User: The target is a SnoaL-like protein from Oryzihumus: MAQHQQTIIPPRTFDLQGFTAAVRAKDADRWSDYFDEDAEWLEFRHDQPPSHPHRMQGNIAIHAGLRSVCAGDYGMEVEDTAMSGPNVWFRLVLTRPDGSRVLEHVHLAVADNGLIHRQTDIEAWDLT
The starting nanobody is: EVQLVESGGGLVQAGGSLRLSCVASGITISGNKLAWYRQPPGNERDWVATILRKESDSADSVKGRFTVSRDNAKNTLYLQMNSLEPEDTATYYCWDRNYAIWGQGTLVTVSS

Computed backbone of the complex, before any changes:
């Protein structure tokens, strides 16, 4: 009757399907939900080289940045996902209204708590 | 068994207050990323508020009216809802991001 209940913690595996669904839906709230409080997001692109990348530090800044991105008038596709241990990779493709595209090679470093602690994007842009 | 159980919902008049509780069992919520979401009748779940280790944040529609808090000794997440409006009518769910689990929900109905 009385149970000696050991705390049963579900495996802390990264929810890749839920994550990619949030990205495709441009659901900034659910997308940001995957980031740890102290997470860091680095972006490298033509005007933000490795020496001075665009950087978002902390989940509140990331959430605000994602709300801004998701409000933008472009489509989002997630392609070629791979996961190995704490590492997730995929290609993010943004298609702007004029048909021009941004390709992002994305790496996620997932911490032991199952949350993203670092995202790194290497970006190639169609320039207009 | 790992569970989040919400309570404290009910019928309240506009302008009133409620405090929702979410009691966790089978896990420790201390230090976790916890959130409240709500699902209005016939609509999608909407984000309400998140509590982190050091900070919290809330949706613009509830900012200043709702306060999220945590009591680690009781393993409980709270949502204090003040100045309730009919538009706040929804089923409220707690969410633990670290363990990827939802509670079962508690219904809040705000009458005019």
């Amino acid at each position: 009757m009385a149970q000696h209940q050991q705390t049963i913690i579900p495996p802390r595996t990264f929810d890749l399907q839920g994550f990619t669904a949030a990205v495709r839906a441009k659901d900034a709230d659910r997308w940001s939900d995957y980031f740890d409080e102290d997470a860091e997001w680095l972006e490298f692109r033509h005007d933000q080289p490795p020496s001075h990348p665009h950087r978002m530090q902390g989940n509140i800044a990331i959430h605000a940045g994602l709300r801004s991105v998701c409000a933008g008038d472009y489509g989002m596709e997630v392609e070629d996902t791979a996961m190995s241990g704490p590492n997730v990779w995929f290609r993010l493709v943004l298609t702007r209204p004029d048909g021009s595209r941004v390709l992002e090679h994305v790496h996620l470093a997932v911490a032991d708590n199952g949350l993203i602690h670092r995202q790194t994007d290497i970006e190639a842009w169609d320039l207009t | 068994e790992v569970q989040l159980v919400e309570s404290g919902g009910g019928l309240v008049q506009a302008g009133g207050s409620l405090r929702l509780s979410c009691v966790a069992s089978g896990i420790t919520i201390s230090g976790n990323k916890l959130a409240w979401y709500r699902q209005p009748p016939g609509n999608e779940r909407d984000w309400v508020a998140t509590i982190l280790r050091k900070e919290s944040d809330s949706a613009d529609s509830v900012k200043g009216r709702f306060t999220v808090s945590r009591d680690n000794a009781k393993n409980t997440l709270y949502l204090q809802m003040n100045s309730l409006e009919p538009e706040d009518t929804a089923t409220y769910y707690c969410w633990d991001r670290n363990y990827a689990i939802w509670g079962q929900g508690t219904l809040v109905t705000v009458s005019s």
How does it sit?

Advisor: All structures and binding outcomes here are computed, not measured. Numbering runs sequentially along each chain, and residues are the binder's unless marked as target.

In CDR1, Lys33 hydrogen-bonds to target Asn59 and the backbone of target Ser32 and Phe35. In CDR2, Arg53 and Lys54 form salt bridges with the acidic target loop Asp36, Glu37 and Asp38. In CDR3, Trp95 and Arg97 engage target Asp33, on a helix, while Tyr99 reaches target Arg12. Framework Trp47 rests against target Asp29 and His63.

User: Is p.Thr28Asp with p.Leu52Gly and p.Ala100Asn a gain, a loss or neutral?

Advisor: A predicted gain, making this mutant the reference, the best design so far. In CDR2, Gly52 gives up most of leucine's contact with target Glu37 and Ile60. In CDR3, Asn100 adds a hydrogen bond to target Asp15, while CDR1 position 28 makes no lasting contact either way. Target Asp33 trades its bonds with Trp95 and Arg97 for hydrogen bonds with Tyr37 and Thr50. No substitution can be credited separately here.

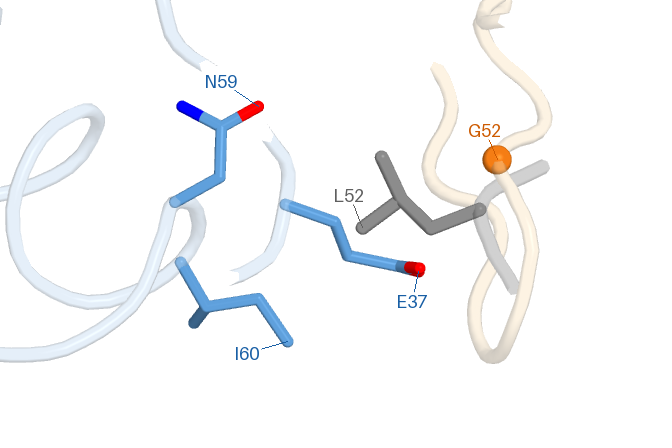
Position 52 is shown with old leucine in gray, new glycine in orange, and target Glu37, Asn59 and Ile60 in blue. In every panel, a dashed line is a polar contact in that particular model; the description keeps to bonds found in a majority of the models.

User: Which way do p.Asp57Asn, p.Asn98Val and p.Asn100Asp together push binding?

Advisor: Sharply downward, in the prediction, with no reliable placement on the target. Asp57 in CDR2 only grazes target His63. Valine lacks the amide with which CDR3's Asn98 can bond to target Asn113's backbone, and Asp100 may repel target Asp15.

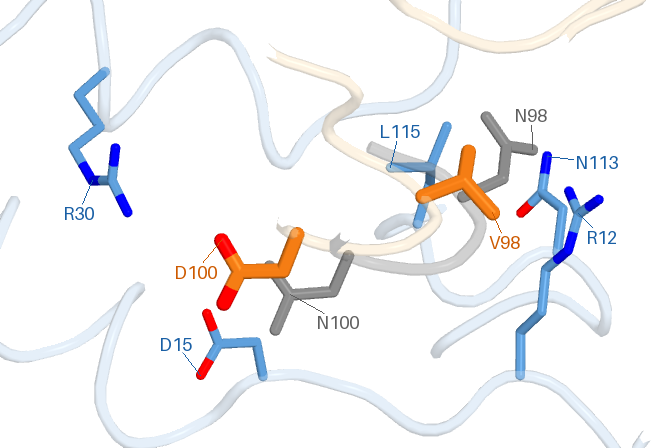
The p.Asn98Val and p.Asn100Asp substitutions appear with target Arg12, Asp15, Asn113 and Leu115.

User: Would p.Gly26Ala, p.Asn32Leu and p.Asn98Phe make the binder worse or better?

Advisor: Much worse, as modelled, and its position becomes uncertain. Gly26 and Asn32 in CDR1 merely brush target Ile9 and Arg12 in the reference, so losing Asn98's hydrogen bond is the likelier cause.

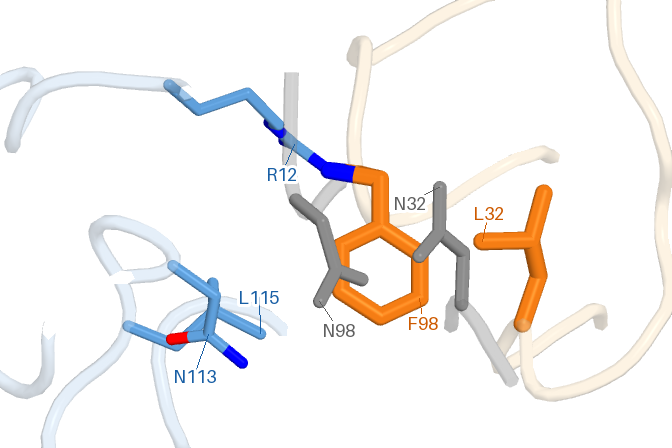
The p.Asn98Phe and p.Asn32Leu substitutions appear with target Arg12, Asn113 and Leu115.

User: Would p.Ser56Thr with p.Ser58Tyr help or hurt?

Advisor: They are predicted to help, and this becomes the reference. Neither CDR2 position holds a target contact before or after. Asp57, between them, gains a hydrogen bond to target His63, so the effect may be indirect.

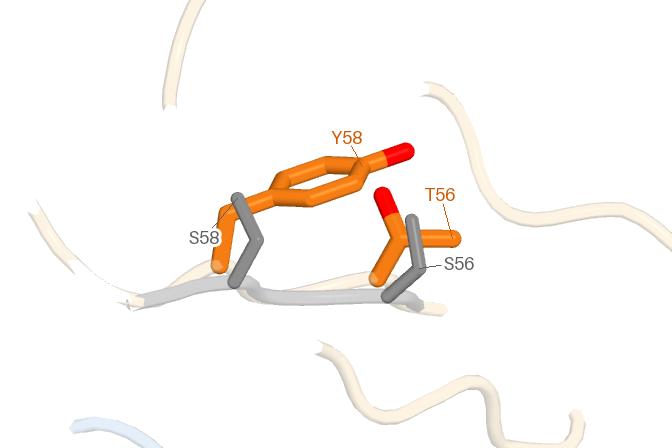
The p.Ser56Thr and p.Ser58Tyr substitutions have no target residue close enough to draw.

User: How does p.Asn98Thr compare with the reference?

Advisor: It probably underperforms by a wide margin. Threonine touches target Asn113 but loses both the backbone hydrogen bond and the contact with target Leu115. Being polar seems insufficient; asparagine's reach and shape apparently matter.

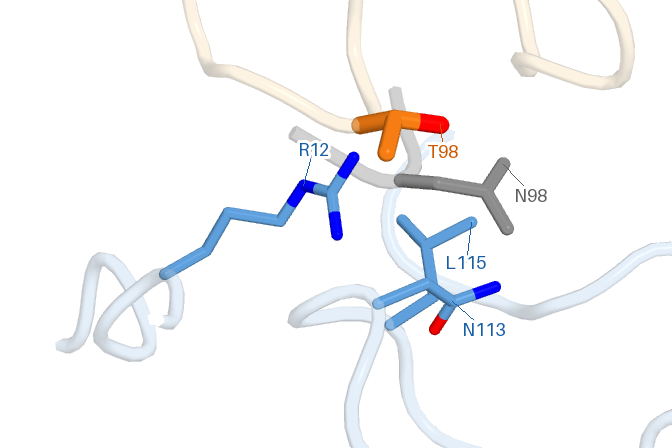
The p.Asn98Thr substitution appears with target Arg12, Asn113 and Leu115.

User: Is binding gained or reduced with p.Asp28Thr and p.Gly52Leu?

Advisor: Predicted binding is reduced. Position 28 stays out of contact. Leu52 presses against target Glu37 and Asn59, while Thr50 and Asp57 lose their hydrogen bonds to target Asp33 and His63.

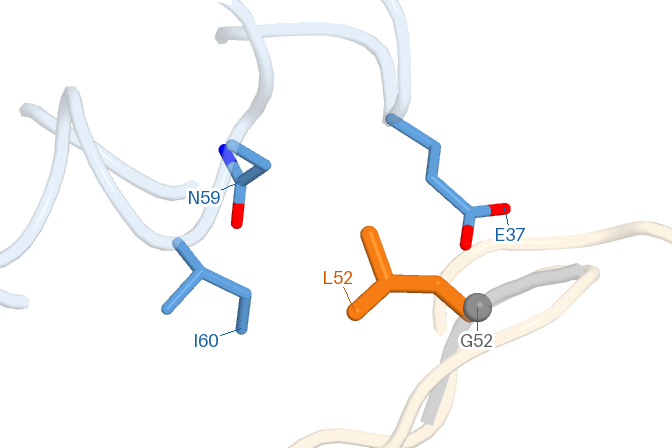
The p.Gly52Leu substitution appears with target Glu37, Asn59 and Ile60.

User: How would you label p.Gly52Leu alone?

Advisor: A large predicted loss. Leucine again meets target Glu37 and Asn59, Thr50 again loses its bond, and Lys33 slips from target Leu115. Hydrophobic bulk between these polar residues may prevent close seating. The contacts don't explain why the pair with Thr28 suffers less.

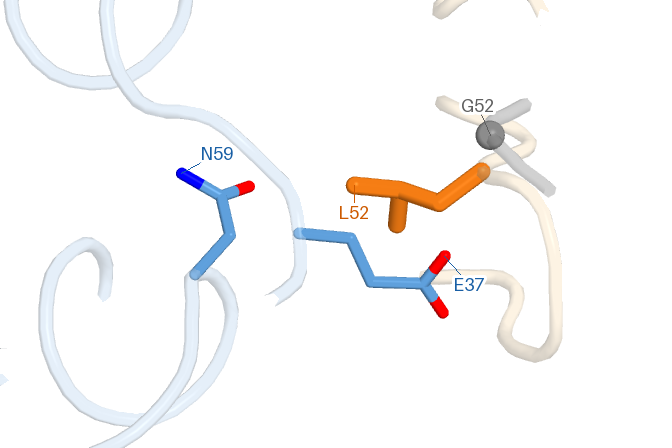
The p.Gly52Leu substitution appears with target Glu37 and Asn59.

User: In which direction does p.Arg97Asp move binding?

Advisor: Steeply downward, by prediction, leaving no dependable arrangement. Arg97 lies against target Asp33, Tyr34 and Leu115, so aspartate would plausibly bring one negative charge against another.

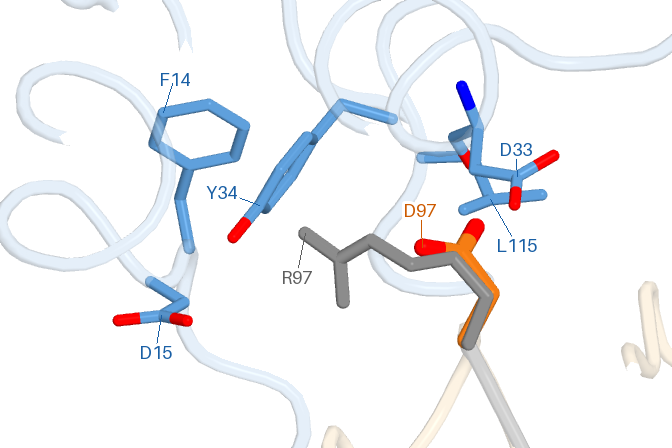
The p.Arg97Asp mutant is overlaid on the earlier design's pose, with target Asp15, Asp33, Tyr34 and Leu115.

User: Hypothetically, would p.Ile101Phe make it worse or better?

Advisor: Neither; predicted binding is about the same. Ile101 in CDR3 touches target Pro10 and phenylalanine does not, suggesting that contact is dispensable.

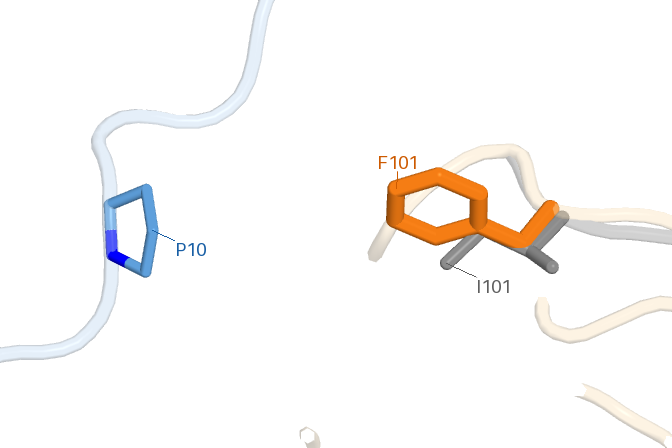
The p.Ile101Phe substitution appears with target Pro10.

User: Do p.Lys33Phe, p.Arg97Ser and p.Tyr99Glu help or hurt?

Advisor: They are expected to hurt badly, and the binder cannot be placed with confidence. Phenylalanine cannot supply Lys33's hydrogen bonds, glutamate removes the ring lying against target Arg12, and serine shortens position 97. Their shares of the loss are unresolved.

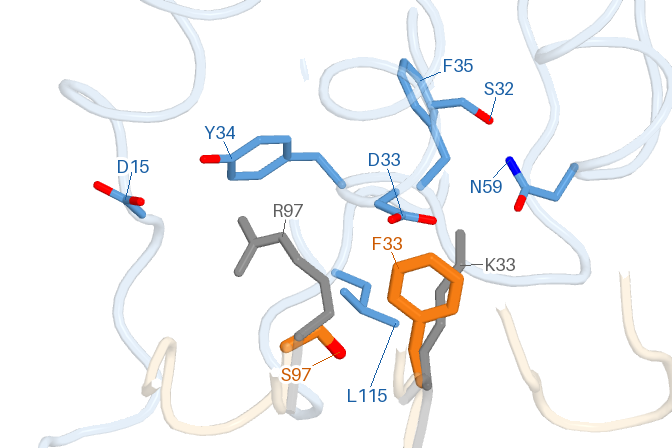
The p.Lys33Phe and p.Arg97Ser substitutions are overlaid on the earlier design's pose, with target Ser32, Asp33, Phe35 and Asn59.

User: How does p.Arg97Ser alone compare?

Advisor: It probably matches the reference. Serine exchanges arginine's broad contact for a hydrogen bond to target Asp33's backbone, and Thr50 settles against that residue. Arginine thus seems unnecessary, which points to positions 33 or 99 in the previous mutant.

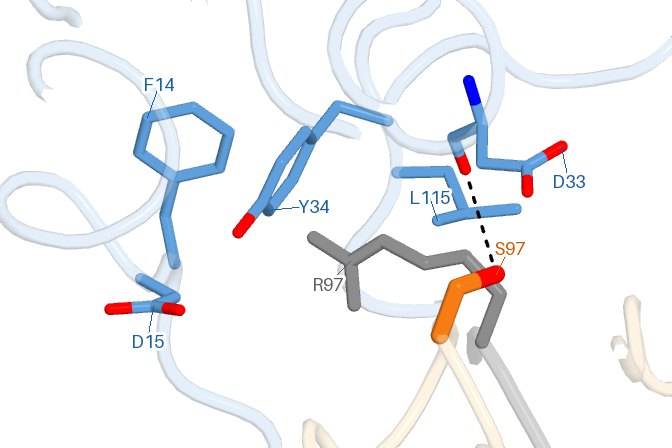
The p.Arg97Ser substitution appears with target Asp33, Tyr34 and Leu115.

User: Is binding gained or reduced with p.Arg53Leu, p.Asp57Ser and p.Asn100Lys?

Advisor: Greatly reduced, as computed, with no trustworthy binding geometry. Leucine cannot form Arg53's salt bridges to target Asp36 and Asp38, a plausible cause. However, the side chains bonding to target His63 and Asp15 change too.

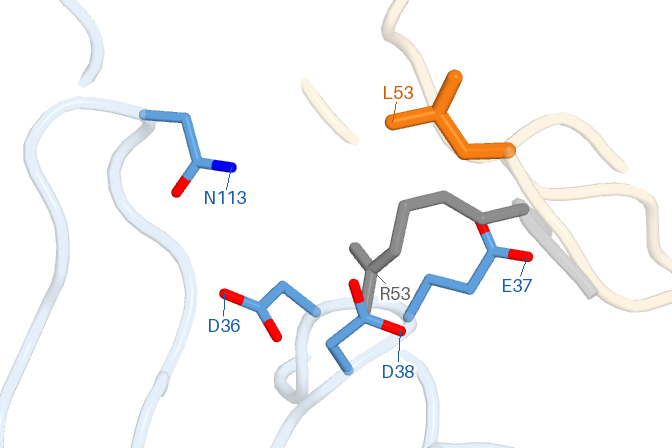
The p.Arg53Leu substitution appears with target Asp36, Glu37 and Asp38.

User: Gain, loss or neutral for p.Asn32Thr, p.Arg97Phe and p.Tyr99Asn?

Advisor: A heavy predicted loss, with the fit left uncertain. Asn32 has little contact to lose. A rigid ring at 97 may crowd target Asp33 and Tyr34, while Asn99 offers target Arg12 no aromatic face.

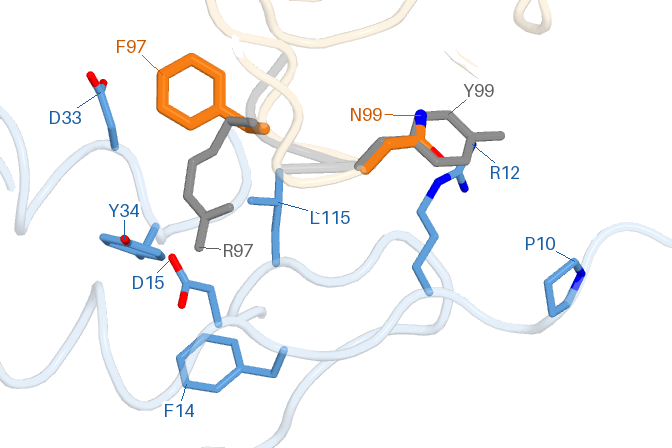
The p.Arg97Phe and p.Tyr99Asn substitutions appear with target Arg12, Asp33, Tyr34 and Leu115.

User: Where do p.Arg97Gln and p.Tyr99Asn push binding?

Advisor: Far downward, in the model. Gln97 hydrogen-bonds to target Asp33 but leaves target Tyr34 and Leu115. Asn99 keeps a hydrogen bond to target Arg12 without tyrosine's packing. The ring may matter, though neither substitution is isolated.

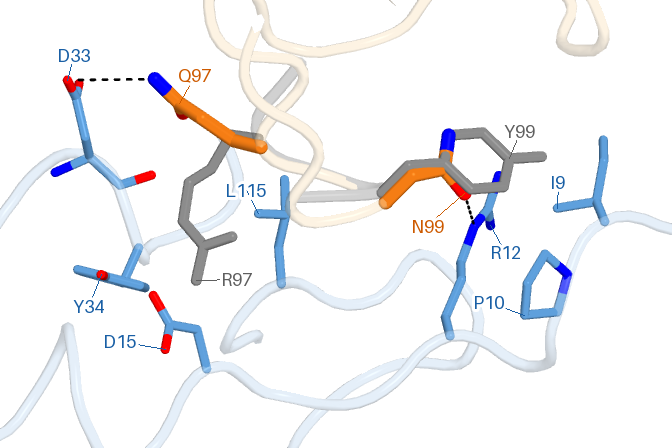
The p.Arg97Gln and p.Tyr99Asn substitutions appear with target Arg12, Asp33, Tyr34 and Leu115.

User: Would p.Glu55Gln with p.Asn100Gly be worse or better?

Advisor: Far worse, by prediction. In CDR2, Gln55 keeps the backbone bond to target Glu37 and removes a like-charge pairing, which looks favorable. Gly100 loses target Asp15 and may loosen CDR3, making it the likelier, though unproven, cause.

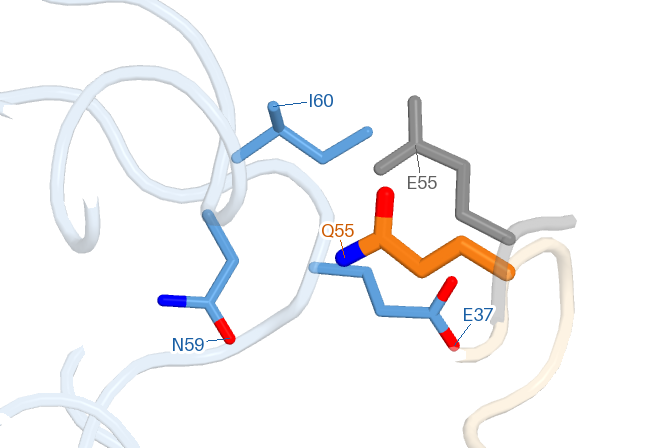
The p.Glu55Gln substitution appears with target Glu37, Asn59 and Ile60.

User: Would p.Arg97Ala help or hurt?

Advisor: It is predicted to help, and becomes the reference. Alanine only skims target Asp33 and Leu115, while Thr50 closes against target Asp33 and Glu55 against target Ile60, although Asn100 loses its hydrogen bond. A small side chain may allow closer seating, but serine produces the same new contacts without a gain, so the explanation is incomplete.

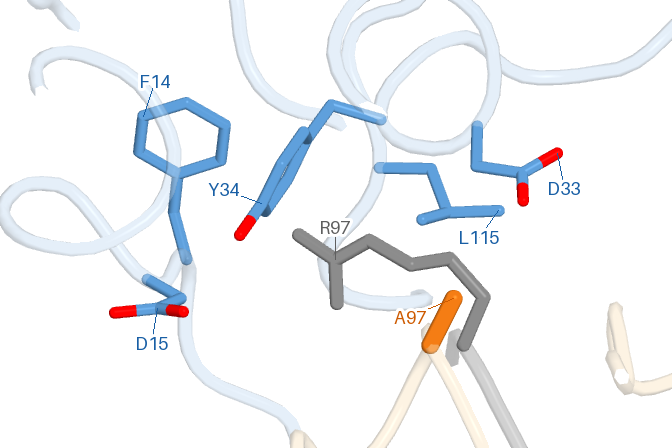
The p.Arg97Ala substitution appears with target Asp33, Tyr34 and Leu115.

User: Which design is best overall?

Advisor: That last mutant, predicted to bind far better than the start, with a confidently modelled interface. It carries p.Thr28Asp, p.Leu52Gly, p.Ser56Thr, p.Ser58Tyr, p.Arg97Ala and p.Ala100Asn.
Its sequence is: EVQLVESGGGLVQAGGSLRLSCVASGIDISGNKLAWYRQPPGNERDWVATIGRKETDYADSVKGRFTVSRDNAKNTLYLQMNSLEPEDTATYYCWDANYNIWGQGTLVTVSS

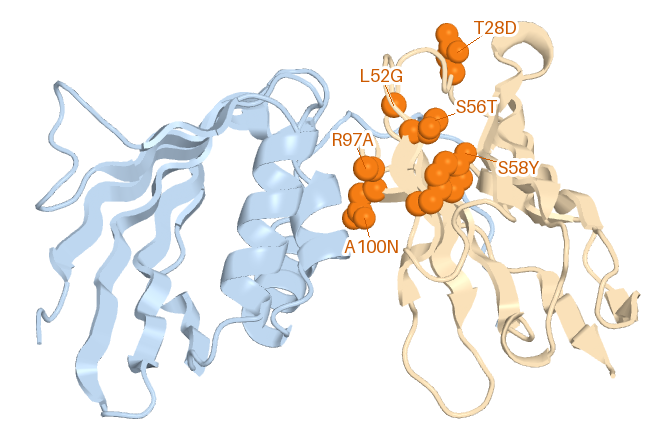
The final complex shows the target in pale blue, the binder in pale orange, and side chains differing from the start as orange spheres.

User: What does this target want from a binder?

Advisor: The predictions favor hydrogen-bond donors around target Asp33 and its neighbors, supplied by Lys33, Tyr37 and Thr50, and positive charge at 53 and 54 facing the acidic loop. They keep Asp57 bonded to target His63, Tyr99 against target Arg12 and Asn100 beside target Asp15, with Trp47 and Trp95 covering helical surface. Support for these comes from contacts or combined substitutions.

Single substitutions give clearer evidence, favoring glycine over leucine at 52, alanine at 97, and asparagine at 98 to reach target Asn113's backbone. The predictions argue against bulk at 52, negative charge at 97 and replacing Asn98, and less firmly against removing Lys33, Arg53 or the Tyr99 ring.